# Substitutions in a minibinder against a Mucilaginibacter paludis peroxiredoxin-family protein

Target, alkyl hydroperoxide reductase/thiol specific antioxidant/Mal allergen from M. paludis: MRRIALLNMRQLVLLLFSAATSMLGYAQQVKIITSNQLNSRFKKGEDTTYVVNFWATWCSPCIKELPSFEKLKKHNFIKPVRVILVSTDLRKKDLSYISAFVKKYHLTDDLYLLDEEPADYLSAISSKWTGSLPATLIIKPRKNNRAFYNRPLSYEELVSIIDAD

Starting minibinder, 91 residues: MKKVKSKLAVGPAGSDDSELYLEVTEDGKIRLKAVSGKDLGKPKVFDIPPDNVVEELKKLAKEDEVKEATKNLTDDDLEDMAEWLLYLAKQ

A model of the two together, with the target as the first chain:
Amino acid sequence: MRRIALLNMRQLVLLLFSAATSMLGYAQQVKIITSNQLNSRFKKGEDTTYVVNFWATWCSPCIKELPSFEKLKKHNFIKPVRVILVSTDLRKKDLSYISAFVKKYHLTDDLYLLDEEPADYLSAISSKWTGSLPATLIIKPRKNNRAFYNRPLSYEELVSIIDAD
Amino acid sequence: MKKVKSKLAVGPAGSDDSELYLEVTEDGKIRLKAVSGKDLGKPKVFDIPPDNVVEELKKLAKEDEVKEATKNLTDDDLEDMAEWLLYLAKQ
């Protein structure tokens, strides 16, 4: 046993667990991403379909469609599907509004905030995107397919687009 | 004729199939537009002066065509919307 063992190993593990639990809570709420980092996630030749939803906390139709994107996790697709939620809310000093939103709607997908000015990221996502919301990017890297939808999508539309070859 | 550059869906405009959205035109004008499912041929349009978008949005939130879509928005939400609109208008 070590000299610092007046605090036993269980007490040290419990203290580390408390700190780790607090840090995990923060890590699951909102993460920062650039458009280049987002695009680098779509690895060439990969058989995963990526469904990227662009939203803002003040966009009621964006919020109304979020359950359809969460529901995709429970659909039995033949190929892997990854849902990525990307907030276009302008970065603020305090992210509490976005974190409260994540908690209120029980969002469990990968969730990011764009850390770029719209002039820098709009064209990197789609040459036709002028900042309209809601918007969805669907990427099939194996097919070299990148489809952009500048409108609301229903759950049924999402499934149909994902299943289309 | 000035095209709509950006269109931000905000929510329902108080009647079935109605929609409220914010537009930014190519020449940088900001508009609030209420589109009724009943009367799609003549949407109600409110011009928003760019020098105080937040106060203009608060005033417009009292309009019959607007208040249902905005009833759950906080002042902080309106500030974020205004900041986004002003950013798009400068592009």

The site is formed by target loops around Trp58, Leu90 and Thr130 to Leu133, together with helical residues including Pro61 and Pro118. The binder's first strand hydrogen-bonds along the Thr130 to Leu133 loop, and its third helix lies against target Trp58, Leu90 and Pro118. All structures and changes in binding come from computation, not measurement.

Mutant 1. Pro12→Glu + Tyr87→Leu alters a loop proline that grazes target Ser60 and a helix 3 tyrosine that rests on target Pro118 and hydrogen-bonds to Glu117. The pair is expected to enhance affinity and becomes the working design. Leu87 gives up the hydrogen bond and sits against target Leu90 and Pro118, while Glu12 only brushes target Lys64. Leucine plausibly suits this nonpolar patch, but neither substitution is tested alone.

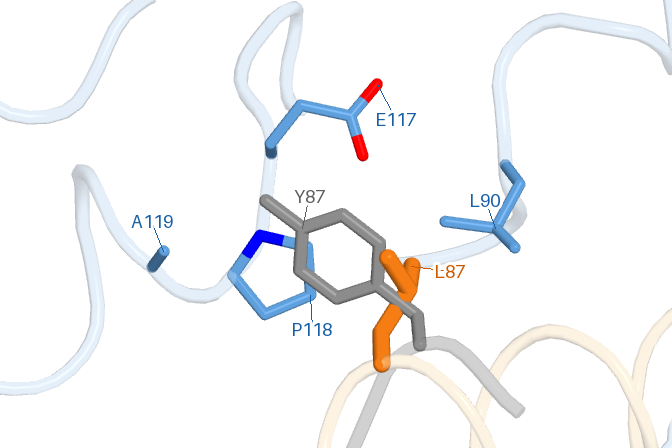
Tyr87→Leu near target Leu90, Glu117, Pro118 and Ala119, with the old side chain gray, the new one orange and target residues blue. Dashes in these pictures mark polar contacts in a single prediction; some don't hold up in repeat predictions, and the text doesn't count them.

Mutant 2. Ala69→Tyr + Trp84→Asn + Leu87→Ser involves two helices. Ala69 in helix 2 skims target Ser60. In helix 3, Leu87 touches target Leu90 and Pro118, and Trp84 contacts target Trp58, Thr88, Leu90, Pro118, Tyr121 and Gly131, hydrogen-bonding to the Gly131 backbone. Affinity is expected to fall sharply, so the working design stays. No reliable bound structure emerges. Small polar residues at 84 and 87 probably strip away nonpolar contact, though Tyr69 may contribute.

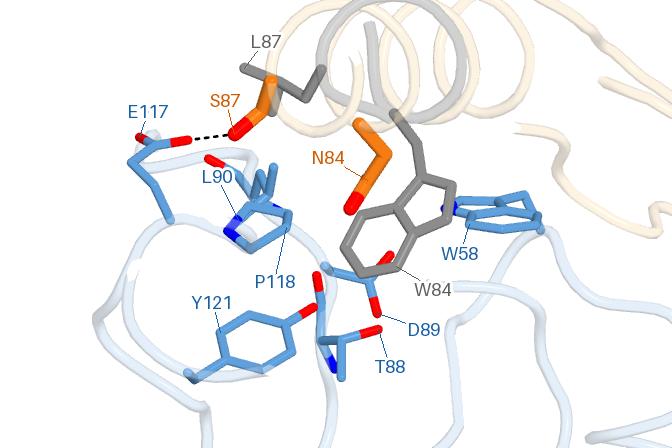
Trp84→Asn + Leu87→Ser with target Trp58, Leu90, Pro118, Tyr121 and neighbors.

Mutant 3. Trp84→Tyr alone replaces the large ring lying among target Trp58, Leu90, Pro118 and Tyr121. This substitution is expected to enhance affinity and is carried forward. Tyr84 touches less of the target but keeps Trp58, Pro118 and the hydrogen bond to the Gly131 backbone. Binder Leu87 now reaches target Glu117, and binder Leu88 reaches Pro118, suggesting that the smaller ring lets the helix settle more snugly.

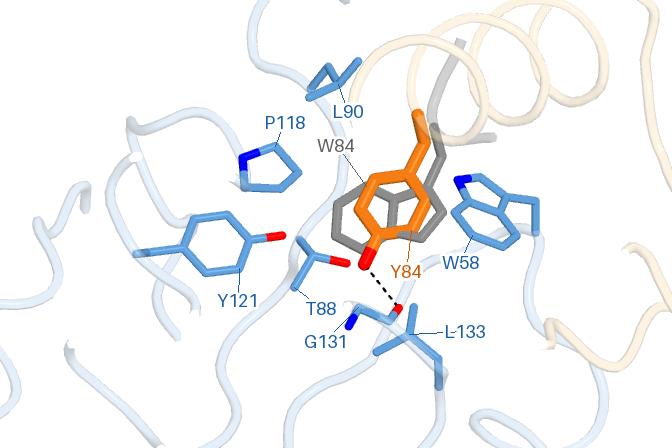
Trp84→Tyr with target Trp58, Leu90, Pro118, Tyr121, Gly131 and neighbors.

Mutant 4. Met81→Leu + Leu87→Tyr changes helix 3 where Met81 meets target Trp58 and Leu87 meets target Leu90, Glu117 and Pro118. Predicted affinity is essentially unchanged, and the mutant is set aside. Leu81 maintains the Trp58 contact, while Tyr87 keeps the leucine's partners and restores the hydrogen bond to Glu117. Both positions appear to allow some variety, unless opposing effects cancel.

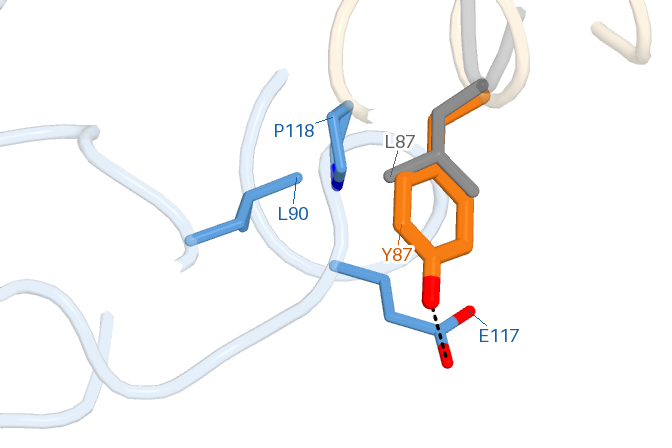
Leu87→Tyr with target Leu90, Glu117 and Pro118.

Mutant 5. Met81→Glu + Leu88→Ile replaces the methionine against target Trp58 and a helix 3 leucine against target Pro118 and Gly131. The combination is expected to reduce affinity and is dropped. Glu81 still touches Trp58, but Ile88 loses Gly131. A carboxylate beside the indole ring may be costly, as may the β-branched isoleucine's different shape.

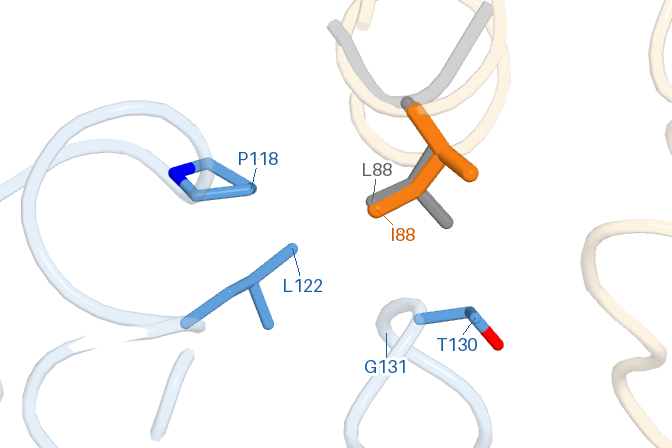
Leu88→Ile with target Pro118, Leu122, Thr130 and Gly131.

Mutant 6. Leu8→Thr + Glu83→Arg + Leu87→Lys spans strand 1 and helix 3. Leu8 contacts target Trp58, Ser132 and Leu133; Glu83 touches target Leu90 and forms a salt bridge with Lys92; Leu87 covers target Leu90, Glu117 and Pro118. Little change in affinity is expected, and the working design stands. Thr8 retains only Trp58 and Arg83 only Leu90. Lys87 keeps the leucine's contacts and pairs with Glu117, perhaps offsetting those losses.

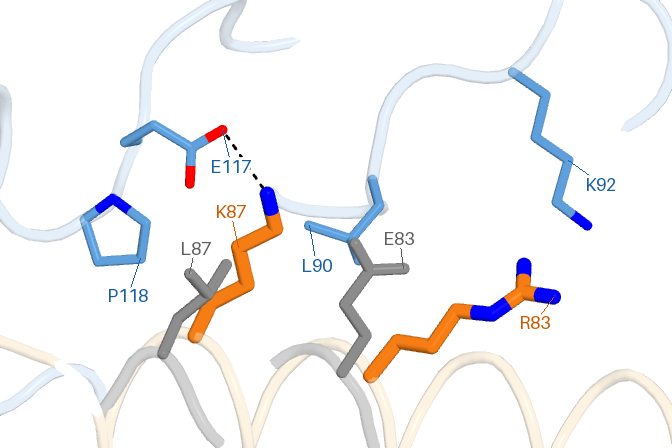
Glu83→Arg + Leu87→Lys with target Leu90, Lys92, Glu117 and Pro118.

Mutant 7. Leu87→Arg + Leu88→Lys + Gln91→Trp replaces both leucines flanking target Pro118 and the terminal glutamine, which lightly touches target Pro118, Ala119 and Leu122. A large reduction in affinity is expected, and none of the three is kept. The complex cannot be modelled with confidence. Because mutant 6 tolerates a positive charge at 87, charge at 88 or bulk at 91 seems the likelier cause.

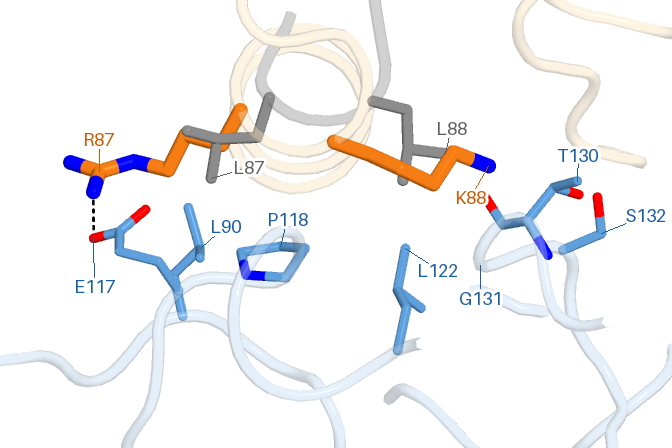
Leu87→Arg + Leu88→Lys with target Leu90, Glu117, Pro118, Leu122, Gly131 and neighbors.

Mutant 8. Lys7→Arg + Leu8→Phe + Val10→Ser alters strand 1 and the following loop. The Lys7 backbone hydrogen-bonds to target Ser132, Leu8 lies against target Trp58, Ser132 and Leu133, and Val10 grazes target Ser60. Affinity is expected to stay about level, so the working design remains. Arg7 preserves the backbone bond, which needs no particular side chain. Phe8 adds target Gly131, and Ser10 hydrogen-bonds to the Trp58 backbone, without evident net benefit.

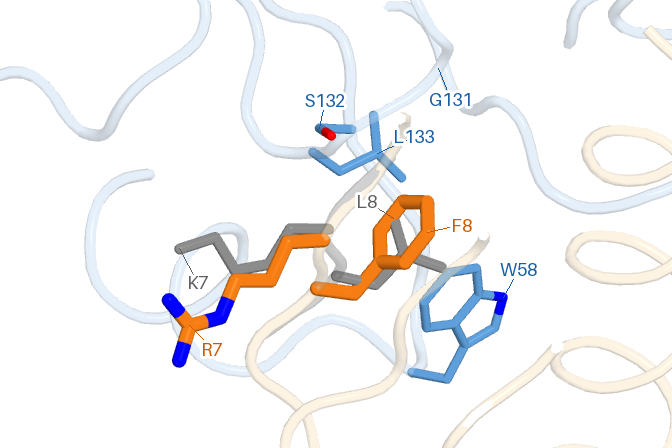
Lys7→Arg + Leu8→Phe with target Trp58, Gly131, Ser132 and Leu133.

Mutant 9. Asp77→Ala + Leu87→Phe changes a helix 3 aspartate, which forms a salt bridge with target Lys93 and a hydrogen bond with Tyr97, and the leucine on target Leu90, Glu117 and Pro118. These substitutions are expected to reduce affinity and are not adopted. Ala77 makes only glancing contacts, and Phe87 loses Leu90. The missing polar bonds are a plausible cause, since mutant 4 accommodates a ring at 87.

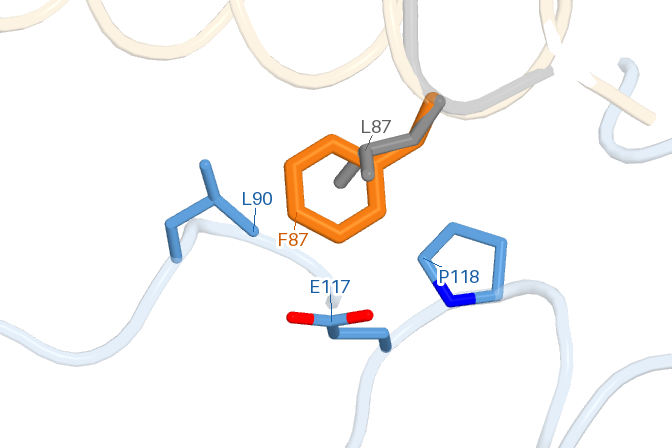
Leu87→Phe with target Leu90, Glu117 and Pro118.

Mutant 10. Gly41→Ser affects a loop residue with no consistent target contact. No appreciable effect on affinity is expected, and Gly41 stays. The serine likewise remains clear of the target, which probably explains the result.

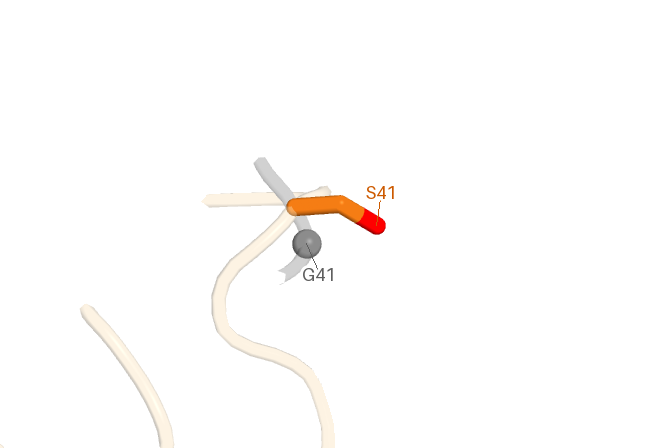
Gly41→Ser, with no target residue close enough to be drawn.

Mutant 11. Ala9→Gln lengthens a strand 1 side chain that touches target Pro61. Gln9 is expected to enhance affinity and joins the working design. It still rests on Pro61, while elsewhere binder Asp80 gains a salt bridge with target Arg91. The longer side chain may cover the proline better, but the contacts offer no clear explanation.

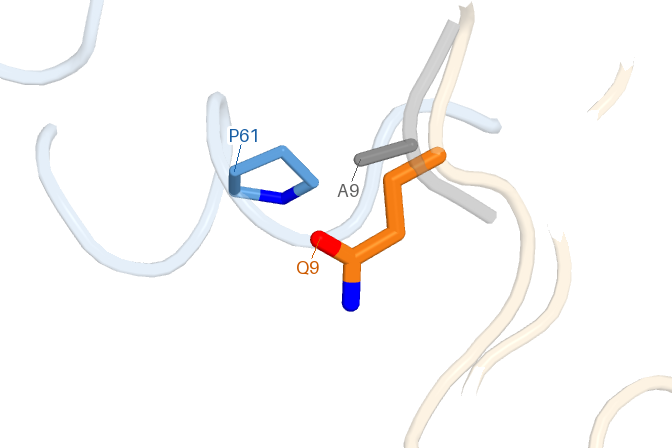
Ala9→Gln with target Pro61.

Mutant 12. Asp80→Glu extends the helix 3 residue that pairs with target Arg91 and lies near the like-charged target Asp89. Predicted affinity hardly moves, and the aspartate is retained. Glu80 shifts to target Trp58 and Lys93 and remains near Asp89. Both it and binder Asp76 lose their salt bridges to Arg91, so those pairings seem replaceable.

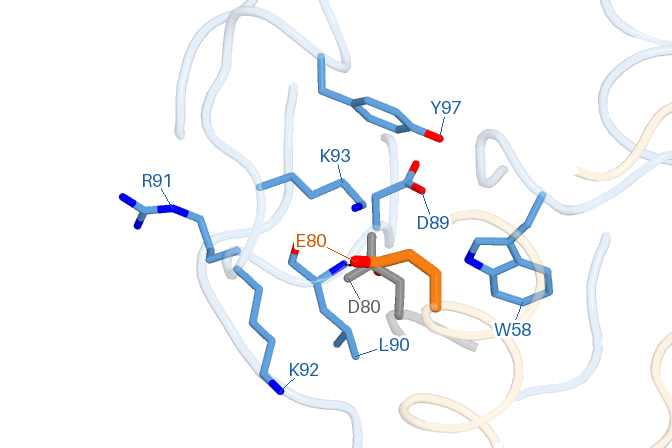
Asp80→Glu with target Trp58, Asp89, Arg91, Lys93 and neighbors.

Mutant 13. Tyr84→Ser removes the ring that contacts target Trp58, Leu90 and Pro118 and hydrogen-bonds to the Gly131 backbone. This single substitution is expected to reduce affinity greatly and is discarded. Ser84 scarcely reaches Trp58 and Leu90, the hydrogen bond disappears, and binder Leu88 loses Gly131. Consistent with mutant 2, a short polar side chain apparently cannot fill this space.

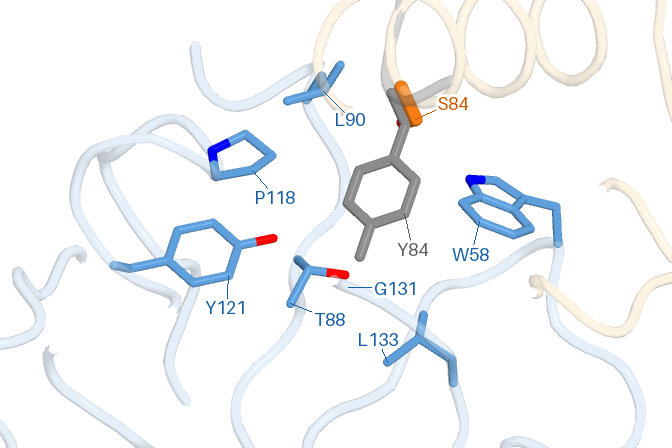
Tyr84→Ser with target Trp58, Leu90, Pro118, Tyr121, Gly131 and neighbors.

Mutant 14. Gln9→Glu + Leu88→His changes the glutamine on target Pro61 and the leucine on target Pro118 and Gly131. Much weaker binding is predicted, leaving the working design in place. Both residues keep their partners, and His88 adds target Leu122, but binder Lys5 and Ser6 lose contacts with target Thr130. The polar imidazole may disturb the neighboring strand, or the new charge may be unfavorable beside Pro61.

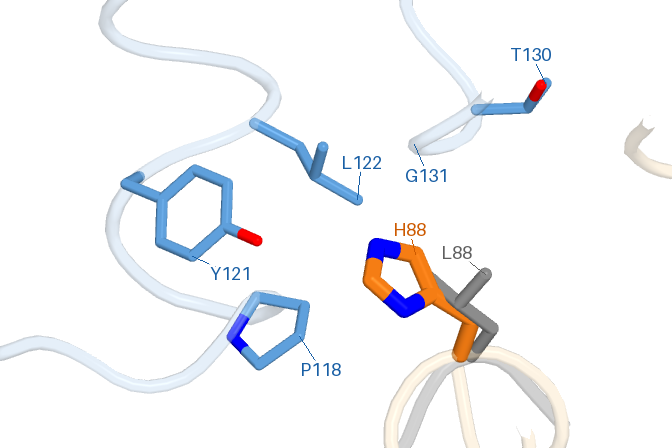
Leu88→His with target Pro118, Tyr121, Leu122, Thr130 and Gly131.

Mutant 15. Leu8→Thr + Phe46→Tyr + Asp64→Pro combines the leucine against target Trp58, Ser132 and Leu133 with strand 4 and loop positions that make no steady target contact. Together they are expected to enhance affinity, and all are adopted. Thr8 touches target Trp58, Cys59 and Leu133 and hydrogen-bonds to the Leu133 backbone, a bond absent in mutant 6. Threonine suits a strand and may help here, though Tyr46 and Pro64, still away from the target, could act through the binder's fold.

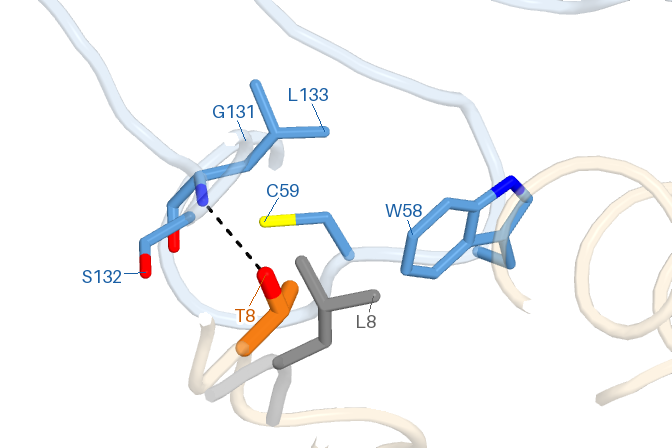
Leu8→Thr with target Trp58, Cys59, Gly131, Ser132 and Leu133.

Mutant 16. Gln9→Tyr + Glu83→Ile replaces the residues on target Pro61 and Leu90, respectively. The pair is expected to reduce affinity and is not retained. Both contacts persist, but binder Thr8 loses target Cys59, Val10 loses target Trp58, and the Gly11 backbone loses its hydrogen bond to target Ser60. The bulky tyrosine may displace this segment, although an effect of Ile83 cannot be excluded.

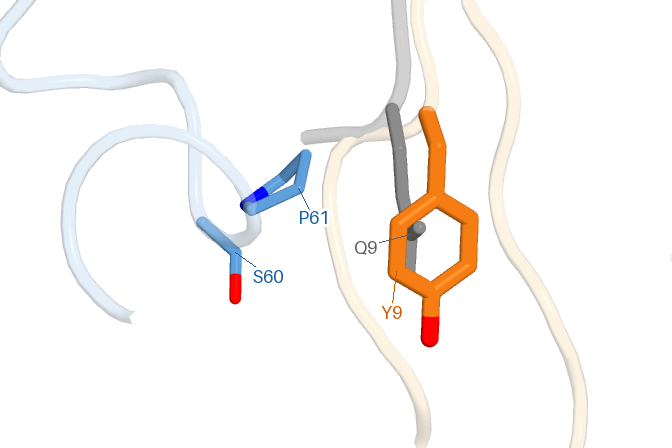
Gln9→Tyr with target Ser60 and Pro61.

The best design overall is mutant 15, which carries Leu8→Thr + Ala9→Gln + Pro12→Glu + Phe46→Tyr + Asp64→Pro + Trp84→Tyr + Tyr87→Leu. Its interface is modelled with confidence, and its predicted affinity is far above that of the starting minibinder.

Final sequence: MKKVKSKTQVGEAGSDDSELYLEVTEDGKIRLKAVSGKDLGKPKVYDIPPDNVVEELKKLAKEPEVKEATKNLTDDDLEDMAEYLLLLAKQ

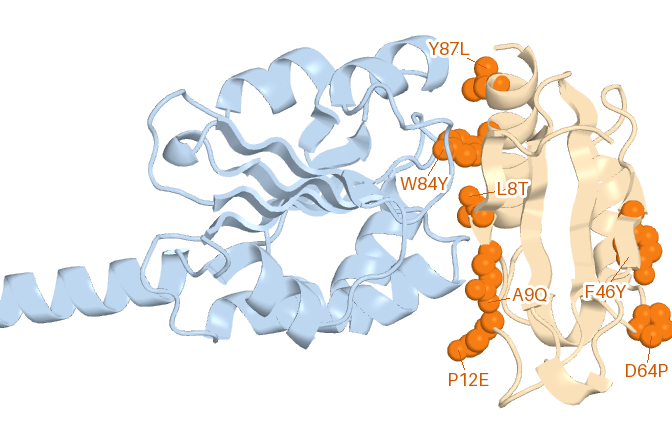
The final complex, with the target pale blue, the binder pale orange and side chains that differ from the start as orange spheres.

The predictions favor a binder that lays a strand along target Thr130 to Leu133 and a helix across Trp58, Leu90 and Pro118. The clearest preference is for an aromatic residue at binder position 84 that can hydrogen-bond to the target Gly131 backbone, with tyrosine ahead of tryptophan. On the strand, glutamine at 9 is favored against target Pro61, and threonine at 8 can bond to the Leu133 backbone. On the helix, nonpolar methionine or leucine at 81 suits target Trp58, and leucines at 87 and 88 suit Pro118, with 87 the more permissive. Acidic residues at 76, 77 and 80 complement target Arg91, although individual salt bridges vary.

The predictions argue most firmly against a small polar residue at 84. On evidence from combined substitutions only, they also discourage replacing Leu88, shortening Asp77 to alanine, and placing glutamate at 81 or glutamate or tyrosine at 9.